The target is a putative restriction endonuclease domain-containing protein from Ignavibacteriota.

Target sequence: MKVTYQDILALGETNRRIELFDGECIMPAMPTSQHQYIATRLAVYIFNYVEGRGLGKTFGSPVDVYVSETTVLQPDLSYLSNERLFIDDGNKLNGAPDLVIEILSQATEQRDRTFKFREYTRSGAKEYWLVSPDKKEIEVYQNSEKGFEPAALYRRSDTLNTPLFGDIQLKVGLIFE

Starting minibinder: MLKNLNKKEEKIFKKHRKKFKGKKREDIVLNKEEFDDIVEFIVSYVEDFKDEGLSKGYVFEEFMDEIMEPD

A model of the two together, with the target as the first chain:
Amino acid sequence: MKVTYQDILALGETNRRIELFDGECIMPAMPTSQHQYIATRLAVYIFNYVEGRGLGKTFGSPVDVYVSETTVLQPDLSYLSNERLFIDDGNKLNGAPDLVIEILSQATEQRDRTFKFREYTRSGAKEYWLVSPDKKEIEVYQNSEKGFEPAALYRRSDTLNTPLFGDIQLKVGLIFE
Amino acid sequence: MLKNLNKKEEKIFKKHRKKFKGKKREDIVLNKEEFDDIVEFIVSYVEDFKDEGLSKGYVFEEFMDEIMEPD
């Protein structure tokens, strides 16, 4: 038997974040201040770019990404394009947004690199970014007919750009400062 | 605080405390059996104290905190 999204909803409001990984509940530990600092800086940069150009919506954590009744994930950051706004039903995203960003920690990295990687590939994400606080790097994967493929690795001294945003010029070192 | 557990509630609590007592703030993983035990506890406890208007979410939070608390 597997835990379902309906089972989670039946608990009502809780202070604990709950994700579903093929019917198993995961309640993440409190993130570090370093994690939250990086998340905030990256979110502001992406939000200002997206909103300034009317490209769609930016989401922080938590937001439910509903893959199936037994798989519901909560990315650290995401971007949902105007053409895919229909997946946002006001309560959850019914499929992965165009950009999903996970900020790695020791507790989460294996799932981010395996289970979440596969599920976001299958559910509509165009790009998947893995942000490493320890290495001060951003790994970028881009979706294709063969799934997510490595597209770039950005280090502190690099400037990130992506076909999702066209002319964005994100100075990677600034999110880790 | 959880108080005055009945025998069923106490059995569930002790079972999960054995597994989770003193665990640090790391990701907690619950399978279906464990989740169902916790739901059974919550439903029973809320009914036992129905006049207090406790929410399921509140009881869930208290249960998780107390089974993890170190000695």

All structures and outcomes here are computed predictions, and none has been checked by experiment.

Round 1 is tagged I28V/K56R/E61D; the binder is now predicted to bind much more readily. Loop residue V28 keeps the backbone hydrogen bond and packing with target M27, and R56 in helix 3 still rests on target L11. The shorter D61 gives up a salt bridge to target R16 and instead meets target T14 and N15, hydrogen bonding to the N15 backbone. That shift may matter, but no replacement is tested alone. This design becomes the reference, on which further replacements are made.

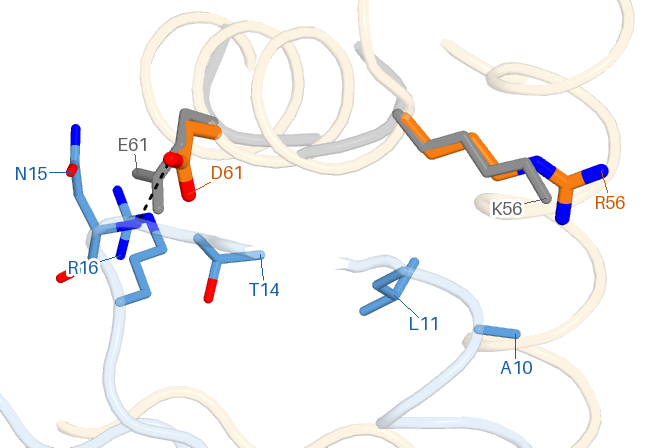
E61D and K56R near target L11, T14, N15 and R16, with old side chains gray, new ones orange and target residues blue. Here and below, any dashes link polar atoms that lie close in one sampled model; the text counts only contacts that most of the models share.

Round 2, note on D27Y/V28R/V29P: predicted binding goes down sharply. In the binder loop, D27 has a salt bridge to target R111 and a hydrogen bond to the target A29 backbone; Y27 only leans on target A107. R28 loses the backbone pairing with target M27. P29 still meets target E24 and I26, though proline may distort this strand-like stretch. The reference stays.

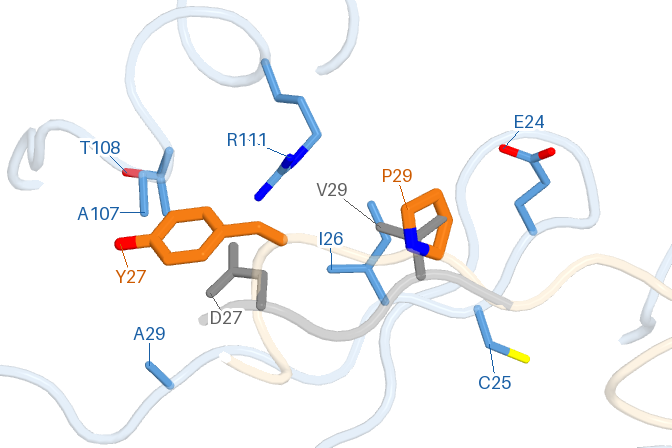
D27Y and V29P with target E24, I26, A29, A107 and R111.

Round 3, modelled binding after R25I/V39F: improved. In the loop, R25 only grazes target A29, whereas I25 lies against target R16, M27 and A29. In helix 2, F39 reaches target A10 and L11, where valine has no lasting contact. Binder E26 also settles against target A29 and A107, while binder D27 loses its contacts. Added hydrophobic burial at either site could explain the gain. Both replacements enter the reference.

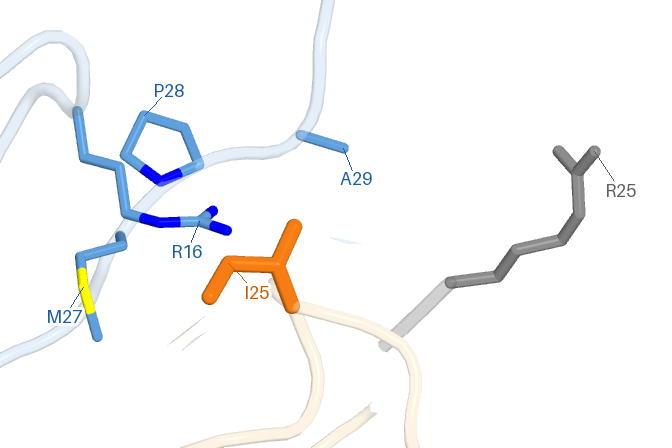
R25I with target R16, M27, P28 and A29, the old binder laid onto the new pose.

In round 4, per the model, E26V/G57Q/F60N greatly impairs recognition of the target. In helix 3, F60 covers target L11, T14, I18 and M27, a largely hydrophobic patch that the small, polar N60 hardly reaches. Q57 hydrogen bonds to target N15 but loses the glycine's backbone bond to target L11, and V26 barely reaches target A29. Either loss in helix 3 could be costly. Nothing is kept.

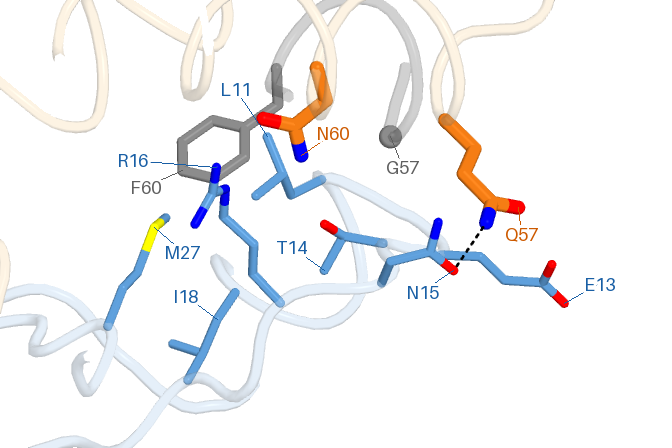
F60N and G57Q with target L11, T14, N15, I18 and M27.

Round 5 makes a change to the binder: H16R/F39E. The predicted outcome for binding is a decline. Position 16 in helix 1 has no stable target contact with either side chain. E39 gives up the ring's packing on target A10 and L11 and brings a negative charge near target D7, which makes it the likelier cause. The reference keeps H16 and F39.

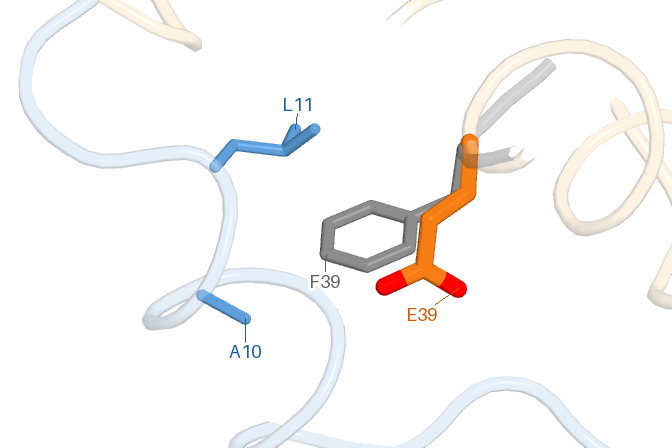
F39E beside target A10 and L11.

In round 6, computed binding under K23M/Y58E is preserved. Loop position 23 makes no lasting contact before or after, and position 58 in helix 3 only brushes target E13 as tyrosine or glutamate. Both seem peripheral to the interface, and neither replacement is carried forward.

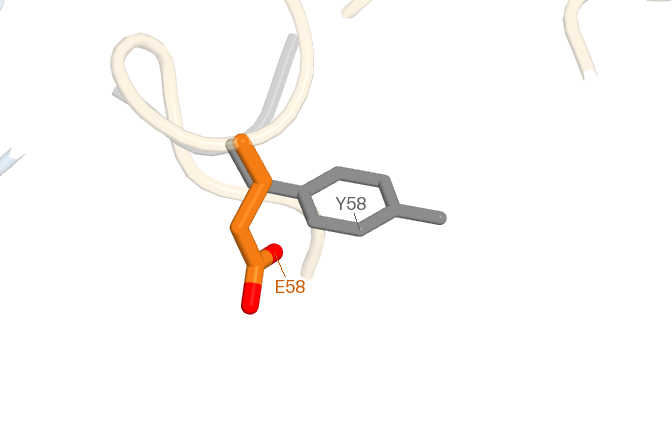
Y58E, with no target residue close enough to be drawn.

Round 7 is tagged R56W/F60T/D61H; the binder is now expected to bind far less readily. W56 still touches target L11 but lacks the hydrogen bond that R56 makes in the reference to the target A10 backbone. T60 leaves the phenylalanine's patch almost empty, and H61 moves from target T14 and N15 to R16. Binder G57 also loses its backbone bond to target L11, suggesting that helix 3 is poorly seated. The reference stands.

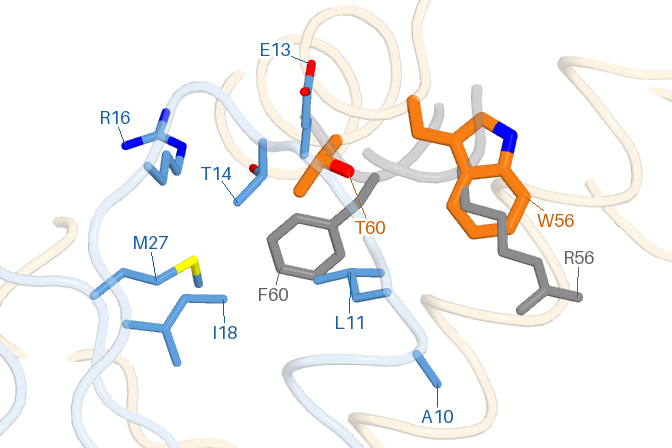
F60T and R56W with target A10, L11, T14, I18 and M27.

Round 8, note on M1G/I42V: predicted binding stays put. The binder's first residue has no regular contact in either form. In helix 2, I42 just grazes target L11, so shortening it to valine probably removes little. The reference is unchanged.

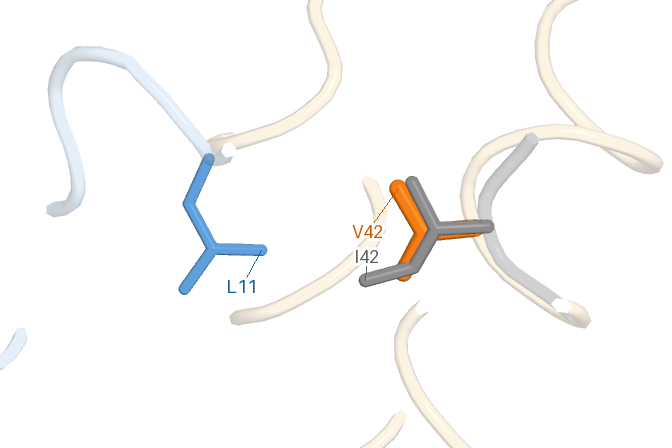
I42V near target L11.

Round 9, modelled binding after L30F/F60L: reduced. In the loop, F30 keeps the backbone bond to target C25 and the packing on target C25 and M27. L60 holds target T14 and M27 but no longer reaches L11 or I18. Leucine is hydrophobic, yet apparently too small to span the patch as the ring does. Both replacements are dropped.

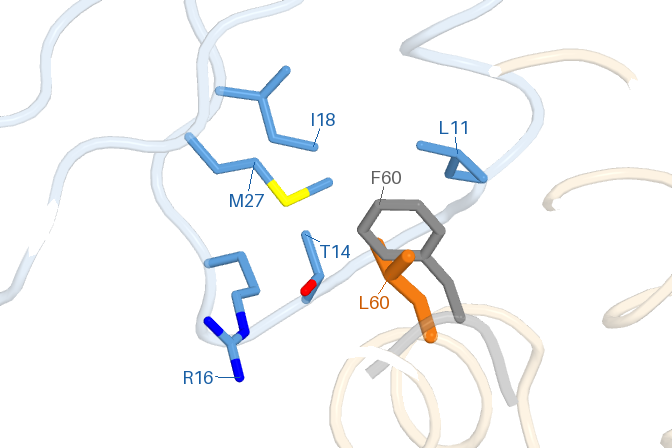
F60L with target L11, T14, I18 and M27.

In round 10, per the model, H16K/I25N/E26T probably leaves recognition of the target intact. K16 has no steady contact, and N25 and T26 keep only glancing ones in place of the loop's packing around target A29. Meanwhile binder D27 regains target P28, the A29 backbone and the salt bridge to R111. The loop seems to have two comparable arrangements, one using I25 and the other D27. The reference is retained.

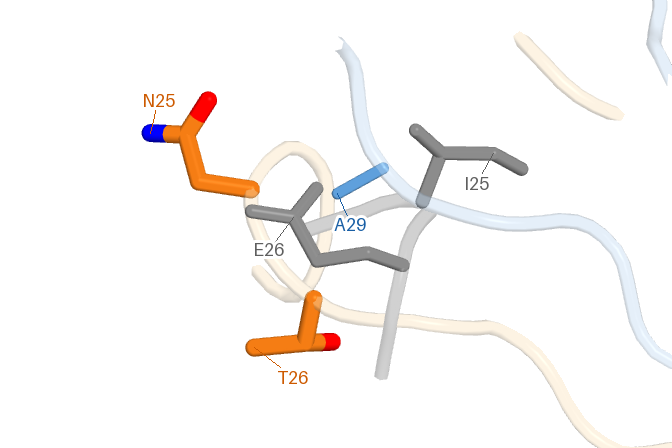
I25N and E26T near target A29, the old binder laid onto the new pose.

Round 11 brings the change E26Y/L30F/F35Y. The predicted outcome for binding is about no change. Y26 makes only faint contact, and the loop again trades its I25 contacts for those of D27. In helix 2, Y35 keeps target V3, D7 and L11, loses I8 and adds a hydrogen bond to the D7 backbone. F30 retains the leucine's contacts, and its tolerance here points toward F60L as the trouble in round 9. None is adopted.

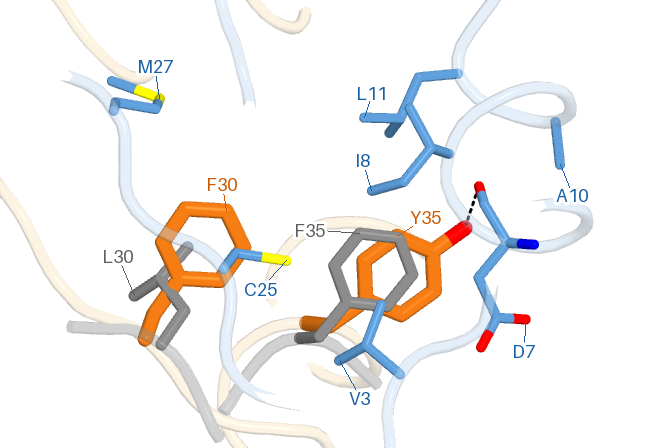
F35Y and L30F with target V3, D7, I8, L11, C25 and M27.

In round 12, computed binding under V29D/K32Q/D36G is severely impaired. V29 lies against target E24 and I26, whereas D29 sets a like charge beside E24. In helix 2, Q32 hydrogen bonds to the backbone of target M1 and K2 but loses target V3 and the salt bridge to D7. G36 gives up only a slight touch on target M1. A poorer charge match with the two target acids is a plausible cause. The reference holds.

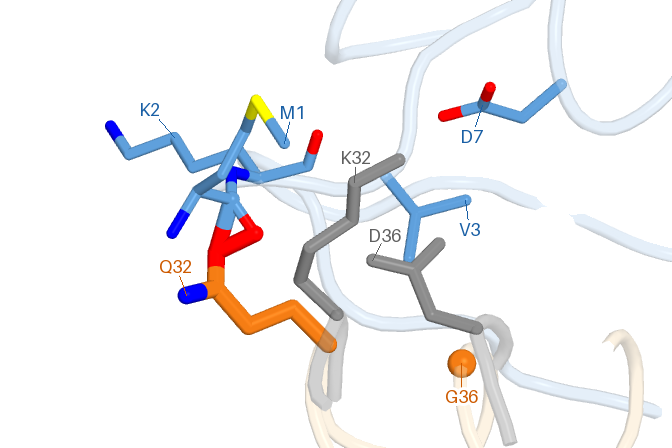
K32Q and D36G with target M1, K2, V3 and D7.

Round 13 is tagged V28F/V29I/M64E; the binder is now predicted to bind less readily. F28 gains packing on target M27, I29 keeps target E24 and I26, and E64 in helix 3 adds a salt bridge to target R16. Binder L30 loses its contact with target M27, but otherwise the contacts do not explain the decline. The set is discarded.

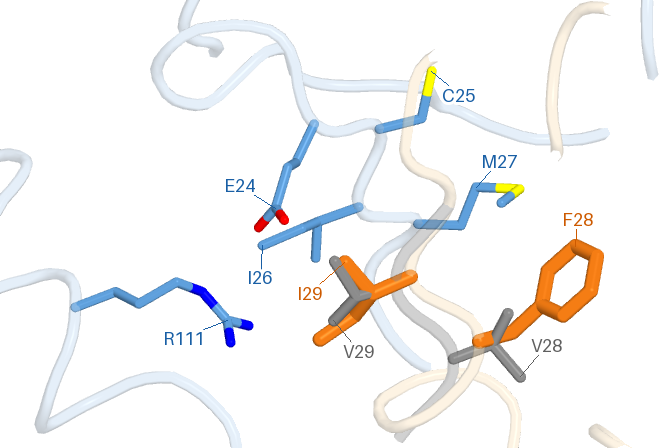
V29I and V28F with target E24, C25, I26 and M27.

Round 14, note on V29I/N31M/I42F: predicted binding goes down steeply. I29 keeps the valine's partners, while loop residue M31 and helix 2 residue F42 turn marginal contacts into packing on target E24 and L11, respectively. Binder R56 loses its own packing on target L11. Crowding is possible, though the contacts hardly account for so large a drop. The reference stays.

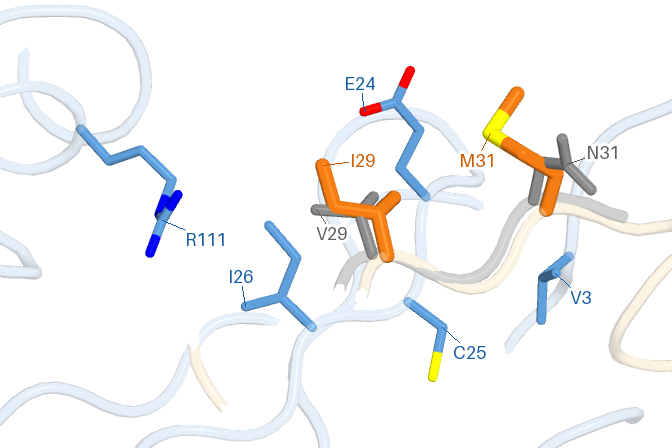
V29I and N31M with target V3, E24, C25 and I26.

Round 15, modelled binding after K32M/Y58W/F60V: greatly reduced. The uncharged M32 touches only target M1, with no salt bridge to target D7. V60 keeps just target L11 from the ring's patch, and W58 remains at the fringe near target E13. Positions 32 and 60 are the likely sources, but their shares cannot be separated. Nothing is carried forward.

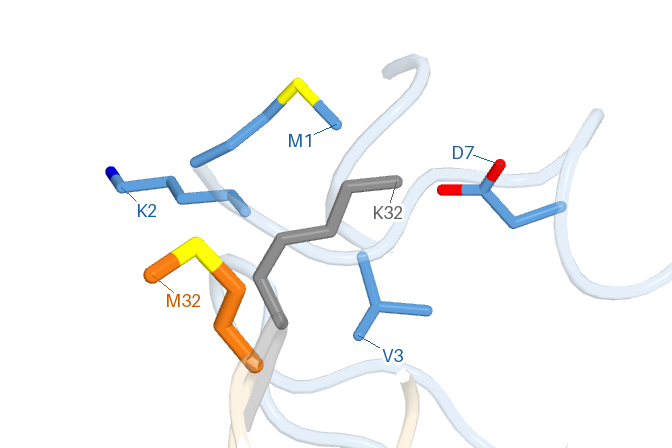
K32M with target M1, K2, V3 and D7.

In round 16, per the model, L30I/F35I/D61S strongly impairs recognition of the target. I30 keeps the backbone bond to target C25 but loses target M27. I35 meets target V3 and C25 while leaving D7, I8 and L11, and S61 swaps the hydrogen bond to target N15 for one to T14. Binder F39 also comes off target L11, so thinner hydrophobic cover may underlie the loss. The reference is kept.

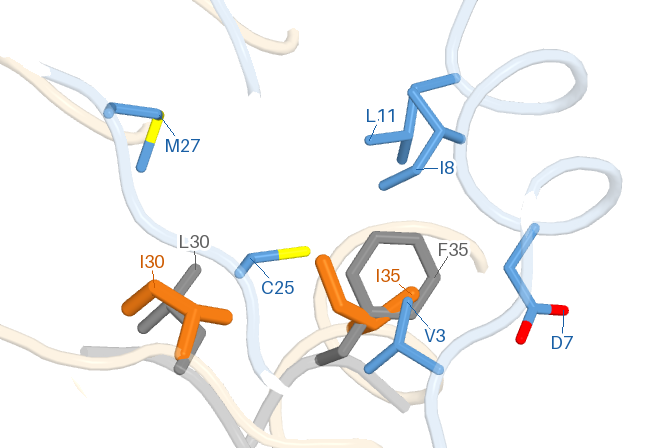
F35I and L30I with target V3, D7, I8, L11, C25 and M27.

The best design overall is the reference from round 3, carrying R25I/I28V/V39F/K56R/E61D. It is predicted to bind far better than the start, with a confidently modelled interface.

Final sequence: MLKNLNKKEEKIFKKHRKKFKGKKIEDVVLNKEEFDDIFEFIVSYVEDFKDEGLSRGYVFDEFMDEIMEPD

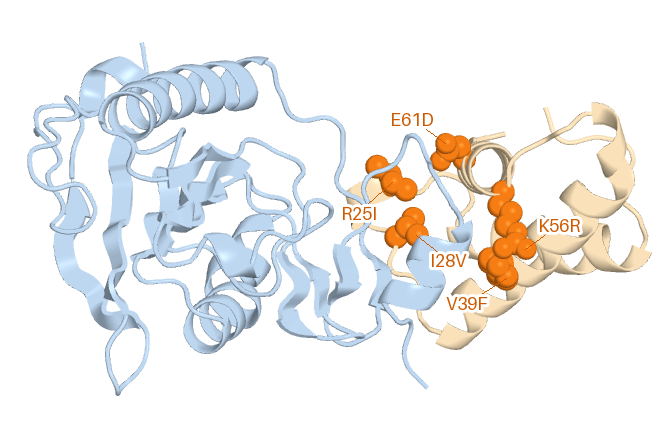
The whole final complex, with the target pale blue, the binder pale orange and side chains that differ from the start as orange spheres.

The predictions favor a binder that surrounds target L11 with aromatic rings, although every replacement is judged in company with others. Binder F60 spans target L11, T14, I18 and M27, and every design with a smaller residue there fares worse. Binder position 35 suits phenylalanine or tyrosine, and position 39 suits phenylalanine. Backbone hydrogen bonds from binder L30 to target C25 and from binder G57 to target L11 flank this core, with phenylalanine apparently tolerated at 30.

Around the core, the favored design pairs binder K32 with target D7, binder R56 with the target A10 backbone, binder D61 with target T14 and N15, and binder M64 and D65 with target R16. Valine is the safest choice at binder position 29, since every design that replaces it falls back. The binder loop can lean on either I25 or D27, and binder positions 1, 16, 23 and 58 appear permissive. The predictions argue against acids facing target D7 or E24, against removing the charge of binder K32, and against assuming that extra bulk at binder positions 28, 31 or 42 helps simply because it adds contacts.